# Nanobody mutations against a Novosphingobium monooxygenase

The target is an antibiotic biosynthesis monooxygenase from Novosphingobium, or possibly one domain of it. Its site spans helices, strands and connecting loops. The binder is a 112-residue nanobody, numbered sequentially rather than by an antibody scheme.

Target sequence: MTFAKQYVLTAAEDKVTDLKLALLALAIRVRSIPGASGVEVLQDRDDPANFLFIEHWDSAEAHQSGGKLLGKEAFAPIMGAIGAPPKAYSLDSLMD

Starting nanobody: EVQLVESGGGLVQAGGSLRLSCVASGIGNIGPVMAWYRQPPGNERDWVATIFSEKAYYADSVKGRFTVSRDNAKNTLYLQMNSLEPEDTATYYCWDLILDIWGQGTLVTVSS

Predicted starting complex, target first:
Amino acid sequence: MTFAKQYVLTAAEDKVTDLKLALLALAIRVRSIPGASGVEVLQDRDDPANFLFIEHWDSAEAHQSGGKLLGKEAFAPIMGAIGAPPKAYSLDSLMD
Amino acid sequence: EVQLVESGGGLVQAGGSLRLSCVASGIGNIGPVMAWYRQPPGNERDWVATIFSEKAYYADSVKGRFTVSRDNAKNTLYLQMNSLEPEDTATYYCWDLILDIWGQGTLVTVSS
């Protein structure tokens, strides 16, 4: 069963472009991690401050190992651009 | 491998205070987004508080009574609980949102 990690993120005031760019940069880094099988970066059409960041992994273990490799600096631009705590979901991917 | 260990729980009378600690061990530090949850006896886990960077967010039921904080030098997350009520009785868990790692929990019992 493949694993997905979904984040729901809201940009801080005047930080929509900053968050978008930070998420796109993070996606490039995640796609290079062993065991990562894809990344989706989505922006809400009705509220452009809202984003989904969805990571696809070969397994939950691959996700945990990959998270350790990223380190704090990978998340710093995102933390600087969000205006609310992110929501996170650990999901099974049902359509492999 | 990263482990989270909570401590500081115990028996306290209503109106009292406790401070819970959550220490990260292993190869990592406490992550950028950490949360406290609690599980009252016979119930589901309920969200208590989240801290990201220096910003803290609280469930309505604990606002003004609970304070979440972090000490990065000690690799520790704290939950200061004041004006405790019997409804606060629960096992309290810390959670690393990014790594999806939970602690084992610490029991808080508030007697009337």

All structures are computed, as is every judgment of whether a change strengthens, weakens or preserves binding. Each step mutates the parent sequence, the best design so far. Mutations always belong to the binder, and the residues they contact belong to the target.

## Step 1: F52Y + L97V + I98L

F52 in CDR2 rests on I82, A84 and P85. In CDR3, L97 contacts Y7 and A88 and makes a backbone hydrogen bond to K5, while I98 lies against Y7 and F75.

These mutations shift predicted binding very unfavorably and are discarded. No reliable pose emerges, so the contacts cannot explain why such conservative changes cost so much.

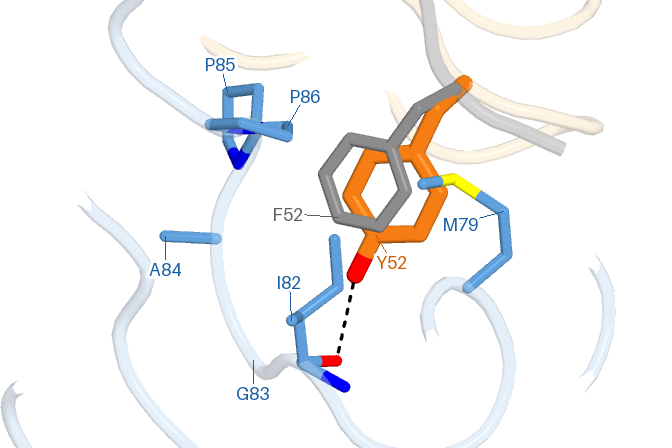
F52Y near target I82, A84 and P85, with the old side chain gray, the new one orange and target residues blue. In every panel, a dashed line is a polar contact in that particular model; the text counts only contacts that most of the models share.

## Step 2: L97F + I98L + D100G

L97 and I98 both touch Y7, and D100 in CDR3 hydrogen-bonds to S90.

If this set is introduced, binding is expected to weaken sharply, so the parent stays. The pose is uncertain. Glycine cannot make a side-chain hydrogen bond, but its effect is not isolated.

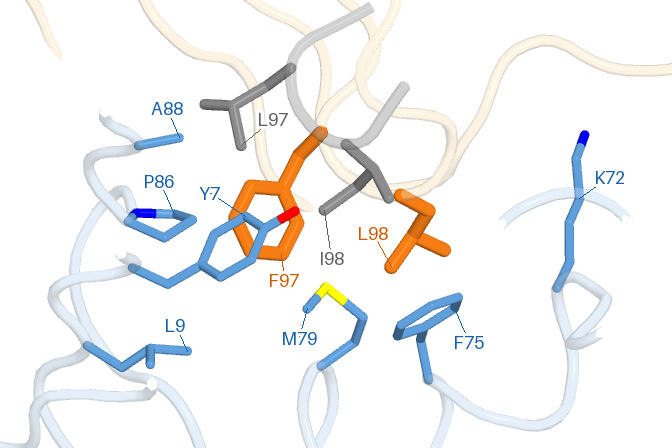
L97F and I98L beside target Y7, F75 and A88.

## Step 3: L97R + I98Q + I101M

L97 and I98 cover Y7, F75 and A88, whereas I101 in CDR3 only grazes Q64.

In this model, the mutations leave the binder much worse at binding, and they are dropped. The complex is poorly defined. Placing charged and polar groups on this largely nonpolar patch may contribute.

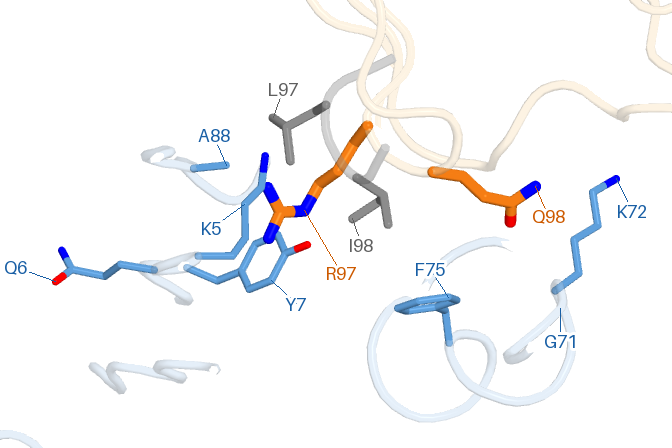
L97R and I98Q, laid onto the parent's pose, near target K5, Y7 and F75.

## Step 4: I98Q

I98 sits against the aromatic rings of Y7 and F75.

With this change alone, the parent is predicted to remain the better binder and is kept. The variant has no dependable pose. In this background, an amide may be a poor substitute for hydrocarbon packing.

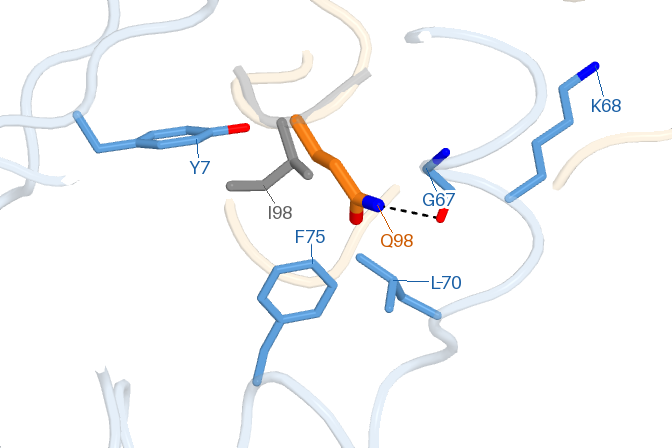
I98Q near target Y7 and F75.

## Step 5: L97V

The L97 side chain reaches Y7 and A88.

Taken on its own, L97V appears to disfavor modelled binding and is set aside. Its placement is uncertain, although the shorter valine may fall short of those residues in the starting arrangement.

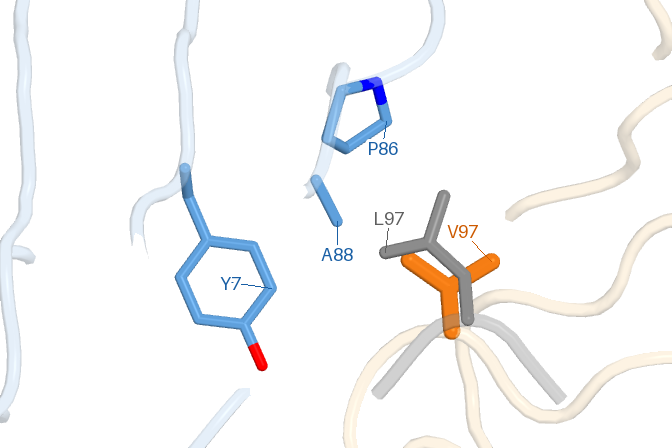
L97V near target Y7, P86 and A88.

## Step 6: P32E + Y57M + I98Q

P32 in CDR1 has no persistent contact. Y57 in CDR2 rests on P85 and hydrogen-bonds to the G83 backbone, and I98 touches Y7 and F75.

The variant ranks above the parent in predicted binding and becomes the new parent sequence. The pose shifts: E32 lies along G71, K72 and F75, M57 covers A84 and P85, and Q98 makes a backbone hydrogen bond to K5. L99 loses contact with G67.

Glutamate plausibly suits the neighborhood of the positive K72, though no salt bridge is seen. Since I98Q alone is unfavorable, its effect probably depends on the accompanying mutations and the new pose.

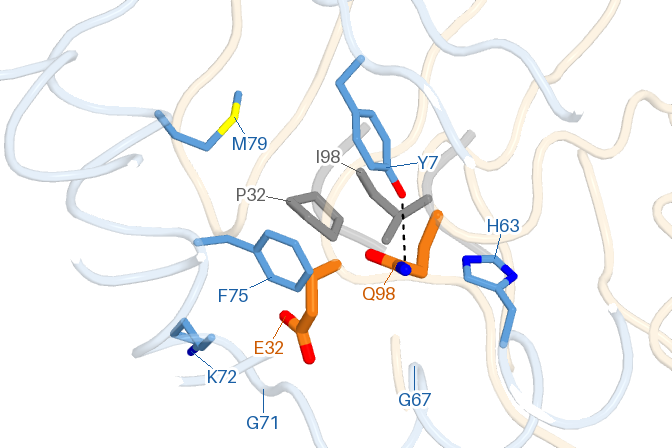
I98Q and P32E near target Y7, G71, K72 and F75.

## Step 7: E32Q + M57F + D100Y

E32 contacts G71, K72 and F75, and M57 contacts A84 and P85. D100 now forms a salt bridge with K5 and hydrogen-bonds to S90, including its backbone.

This combination moves predicted binding strongly in the unfavorable direction and is not retained. No clear pose results. Removing acidic groups near target lysines is a possible cause, which cannot be separated from the added aromatic bulk.

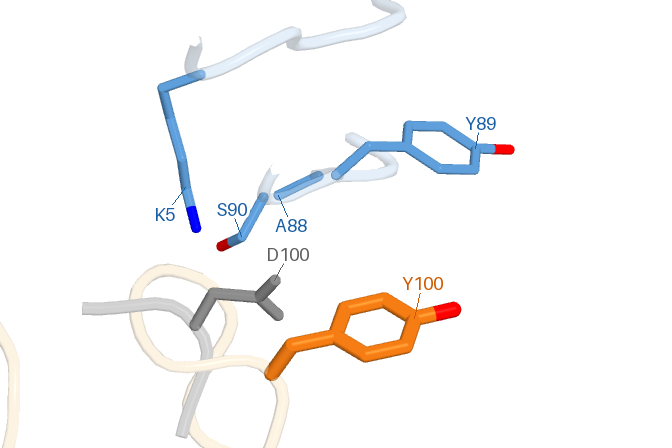
D100Y beside target K5 and S90.

## Step 8: F52D + Q98L + D100V

In the shifted pose, F52 lies on K72, F75, A76 and M79. Q98 bonds to K5 through backbone, and D100 engages K5 and S90.

With these mutations, binding is expected to fall steeply, and the parent stands. The model gives no trustworthy placement. Aspartate probably suits the mostly nonpolar helix face poorly, and valine cannot form the salt bridge.

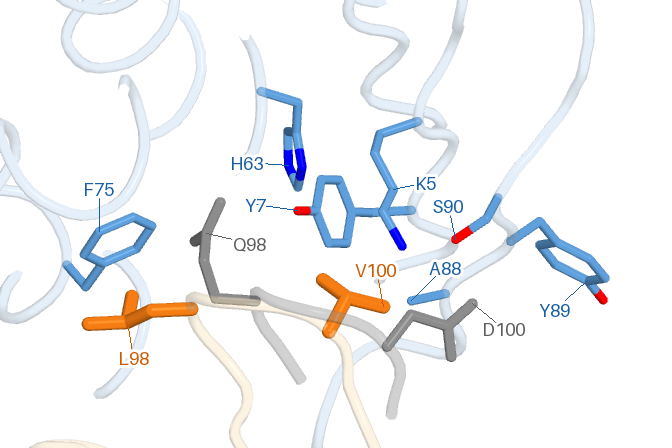
Q98L and D100V near target K5, Y7 and S90.

## Step 9: K55R + L97V + L99F

K55 in CDR2 has no lasting contact. L97 rests on Y7 and P86, and L99 in CDR3 touches Q64.

In this model, the binder becomes much better at binding, and all three mutations are carried forward. R55 hydrogen-bonds to the M79 backbone, F99 spreads across H63, Q64, G67 and K68, and V97 only brushes K5, Y7 and A88.

Arginine offers a long-reaching donor for a backbone carbonyl, and a flat ring can lie close to a helix where glycine leaves room. Either may drive the gain. L97V, unfavorable in the starting design, is at least tolerated here.

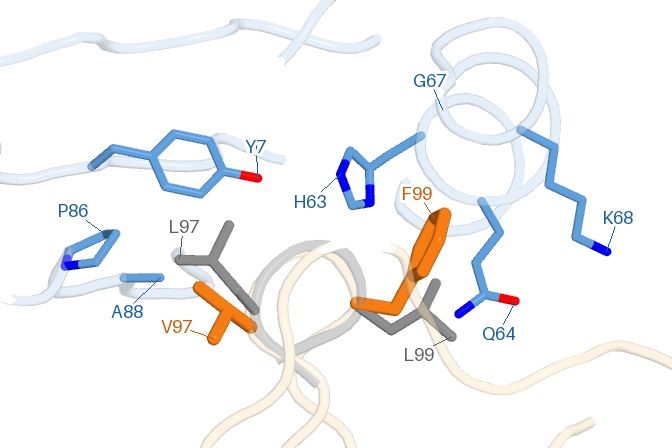
L99F and L97V near target Y7, H63, Q64, G67 and K68.

## Step 10: E32W + T50W + M57N

E32 lies along G71, K72 and F75. T50 in CDR2 skims P85 and P86, and M57 covers I82 through P85.

The parent is predicted to remain by far the better binder and is kept. W32 retains the contacts of E32, W50 reaches M79 and I82 through P85, and both W50 and N57 hydrogen-bond to the G83 backbone. Binder Y37, W47 and D100 also gain contacts.

However, Q98 loses its bond to K5 and F99 leaves H63. The added bulk may displace CDR3, suggesting that new contacts need not compensate for those they disturb.

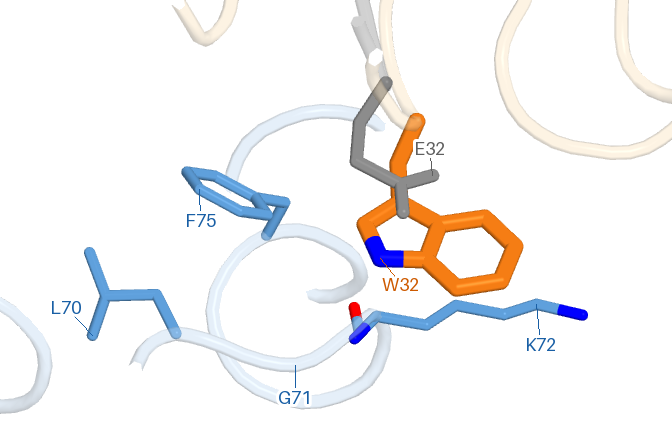
E32W near target G71, K72 and F75.

## Step 11: V33I

V33 in CDR1 touches M79.

By itself, V33I appears to favor modelled binding, and it joins the parent sequence. I33 reaches F75 as well as M79. R55 gains a hydrogen bond to the I82 backbone, and V97 makes a backbone hydrogen bond to K5. The extra carbon probably fills a small hydrophobic gap and settles the neighboring loops.

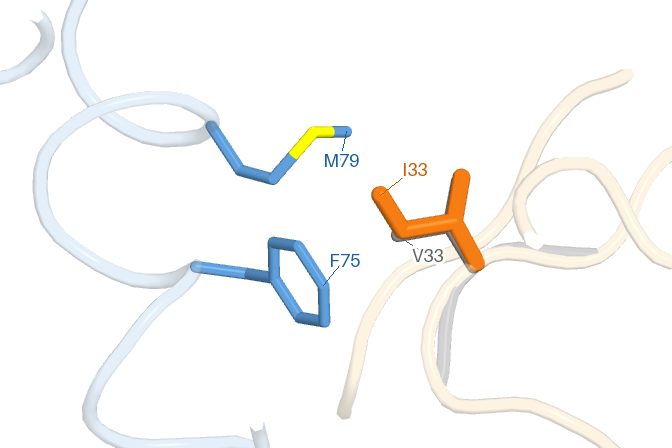
V33I beside target F75 and M79.

## Step 12: I33M + F52W + M57D

I33 and F52 share F75 and M79, with F52 also on K72 and A76. M57 lies over G83, A84 and P85.

The variant ranks far below the parent in predicted binding and is discarded. Its pose is unresolved. Altered shapes at the helix or a charge against the nonpolar loop could each be responsible.

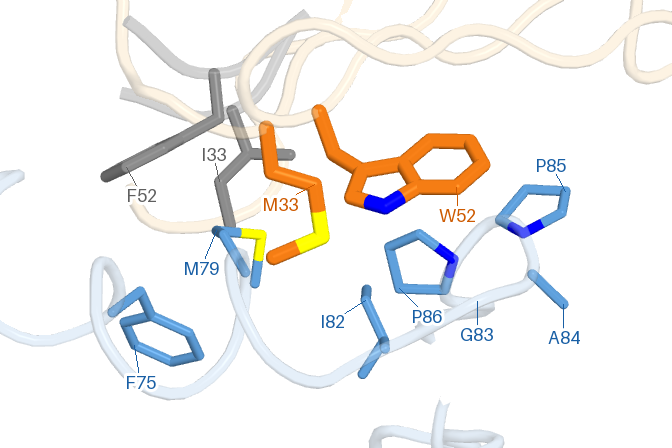
F52W and I33M near target F75, M79 and I82.

## Step 13: E32G + F52L + V97P

E32 and F52 both contact K72 and F75, and V97 makes its backbone bond to K5.

These mutations shift predicted binding markedly for the worse, leaving the parent in place. P97 keeps the K5 bond, but G32 scarcely reaches K72 and L52 moves onto M79 and I82. Binder G31 and I33 gain backbone bonds to K72, and I33 trades F75 for P86. The bonds from S53 to K72 and from Q98 to the G67 backbone disappear. The smaller side chains likely leave the surface around F75 poorly covered.

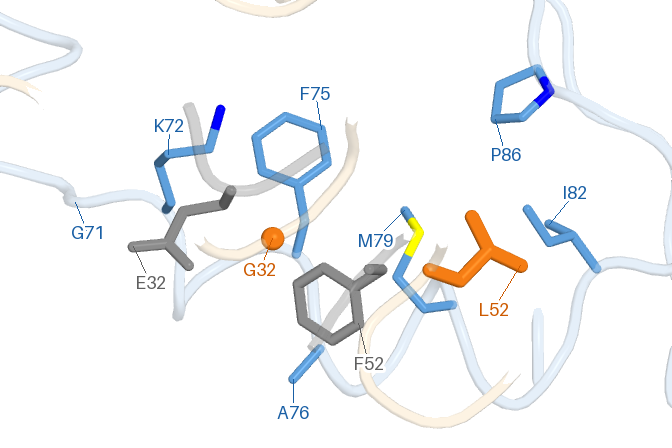
F52L and E32G near target K72, F75, M79 and I82.

## Step 14: F99N

F99 lies across H63, Q64, G67 and K68.

If F99N is introduced, binding is expected to weaken greatly, so phenylalanine stays. No convincing pose remains. A small polar amide probably cannot replace the broad face of the ring.

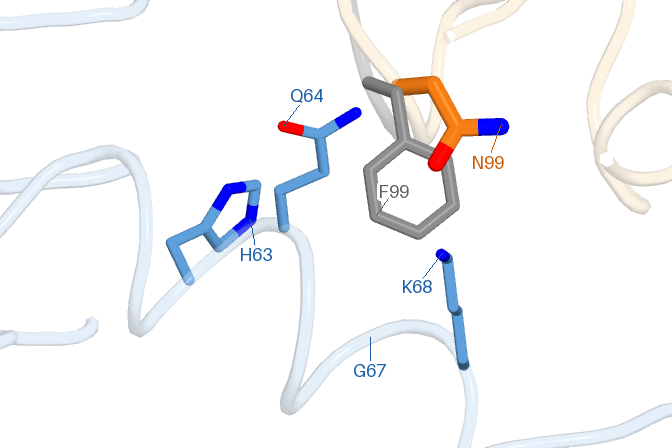
F99N near target H63, Q64, G67 and K68.

## Step 15: E32Y + T50E + F52L

E32 and F52 meet the target around K72 and F75, while T50 lightly touches P85 and P86.

In this model, the set leaves the binder far worse at binding, and it is dropped. The pose is uncertain. F52L recurs from step 13, which is consistent with a preference for phenylalanine but does not isolate one.

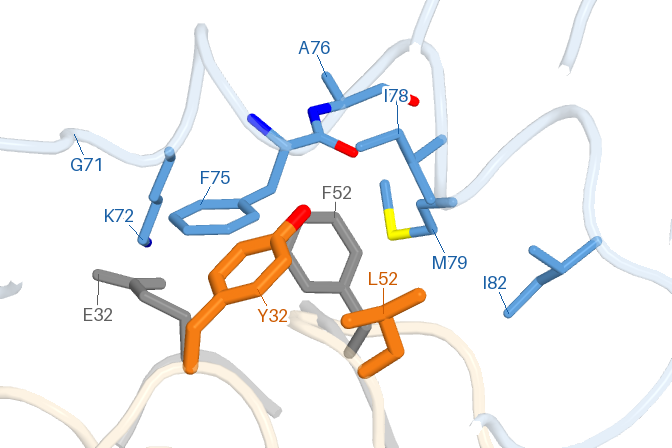
F52L and E32Y near target K72, F75 and M79.

## Step 16: F99I

The F99 ring spans the helix surface from H63 to K68.

With F99I, the parent is predicted to be much the better binder and is retained. I99 touches only Q64, as leucine did before step 9. Hydrophobicity alone therefore seems insufficient, and the ring's reach and flatness probably matter.

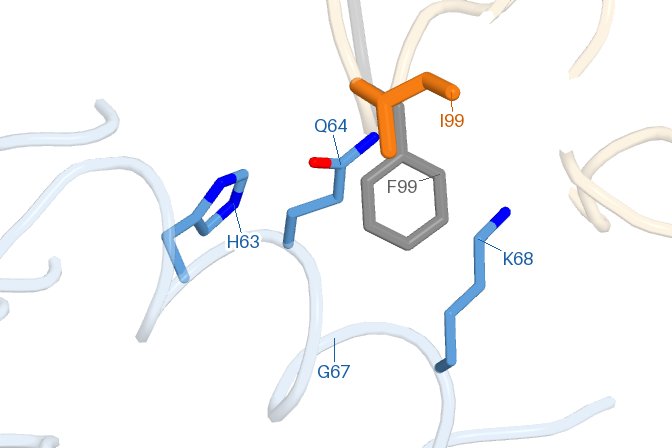
F99I near target H63, Q64, G67 and K68.

## Final design

The best design comes from step 11 and carries P32E + V33I + K55R + Y57M + L97V + I98Q + L99F. Its predicted binding is far better than that of the start, and its interface is modelled with confidence.

Final sequence: EVQLVESGGGLVQAGGSLRLSCVASGIGNIGEIMAWYRQPPGNERDWVATIFSERAMYADSVKGRFTVSRDNAKNTLYLQMNSLEPEDTATYYCWDVQFDIWGQGTLVTVSS

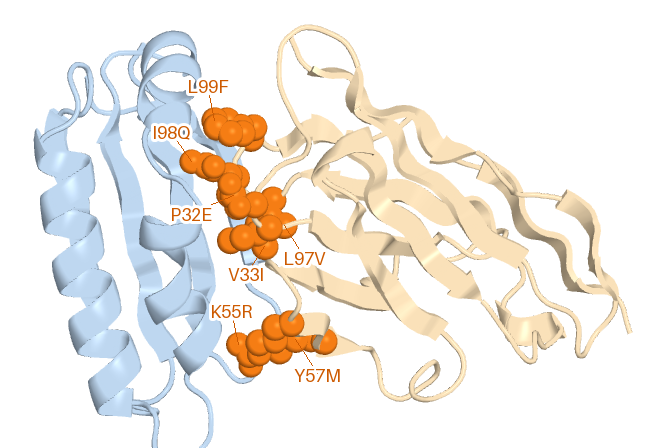
The final complex, with the target pale blue, the binder pale orange and side chains that differ from the start as orange spheres.

## What the target favors

The predictions favor an aromatic ring at binder position 99, against target H63, Q64, G67 and K68, and isoleucine at 33, against F75 and M79. Single mutations support both choices.

Other preferences rest on combined mutations and modelled contacts. Binder E32 and F52 cover the surface around K72 and F75, S53 bonds to K72, and R55 bonds to the M79 and I82 backbone. Nonpolar M57 and W47 rest on P85, and W95 on A88. V97 and Q98 hold K5 through backbone bonds, Q98 also bonds to the G67 backbone, and D100 supplies a polar partner for S90.

The predictions disfavor small polar or branched aliphatic residues at 99. They also disfavor the tested combinations that replace F52 or D100, or add bulk at 32 and 50. Positions 97 and 98 depend on context, so a mutation that loses alone may still belong in a better design.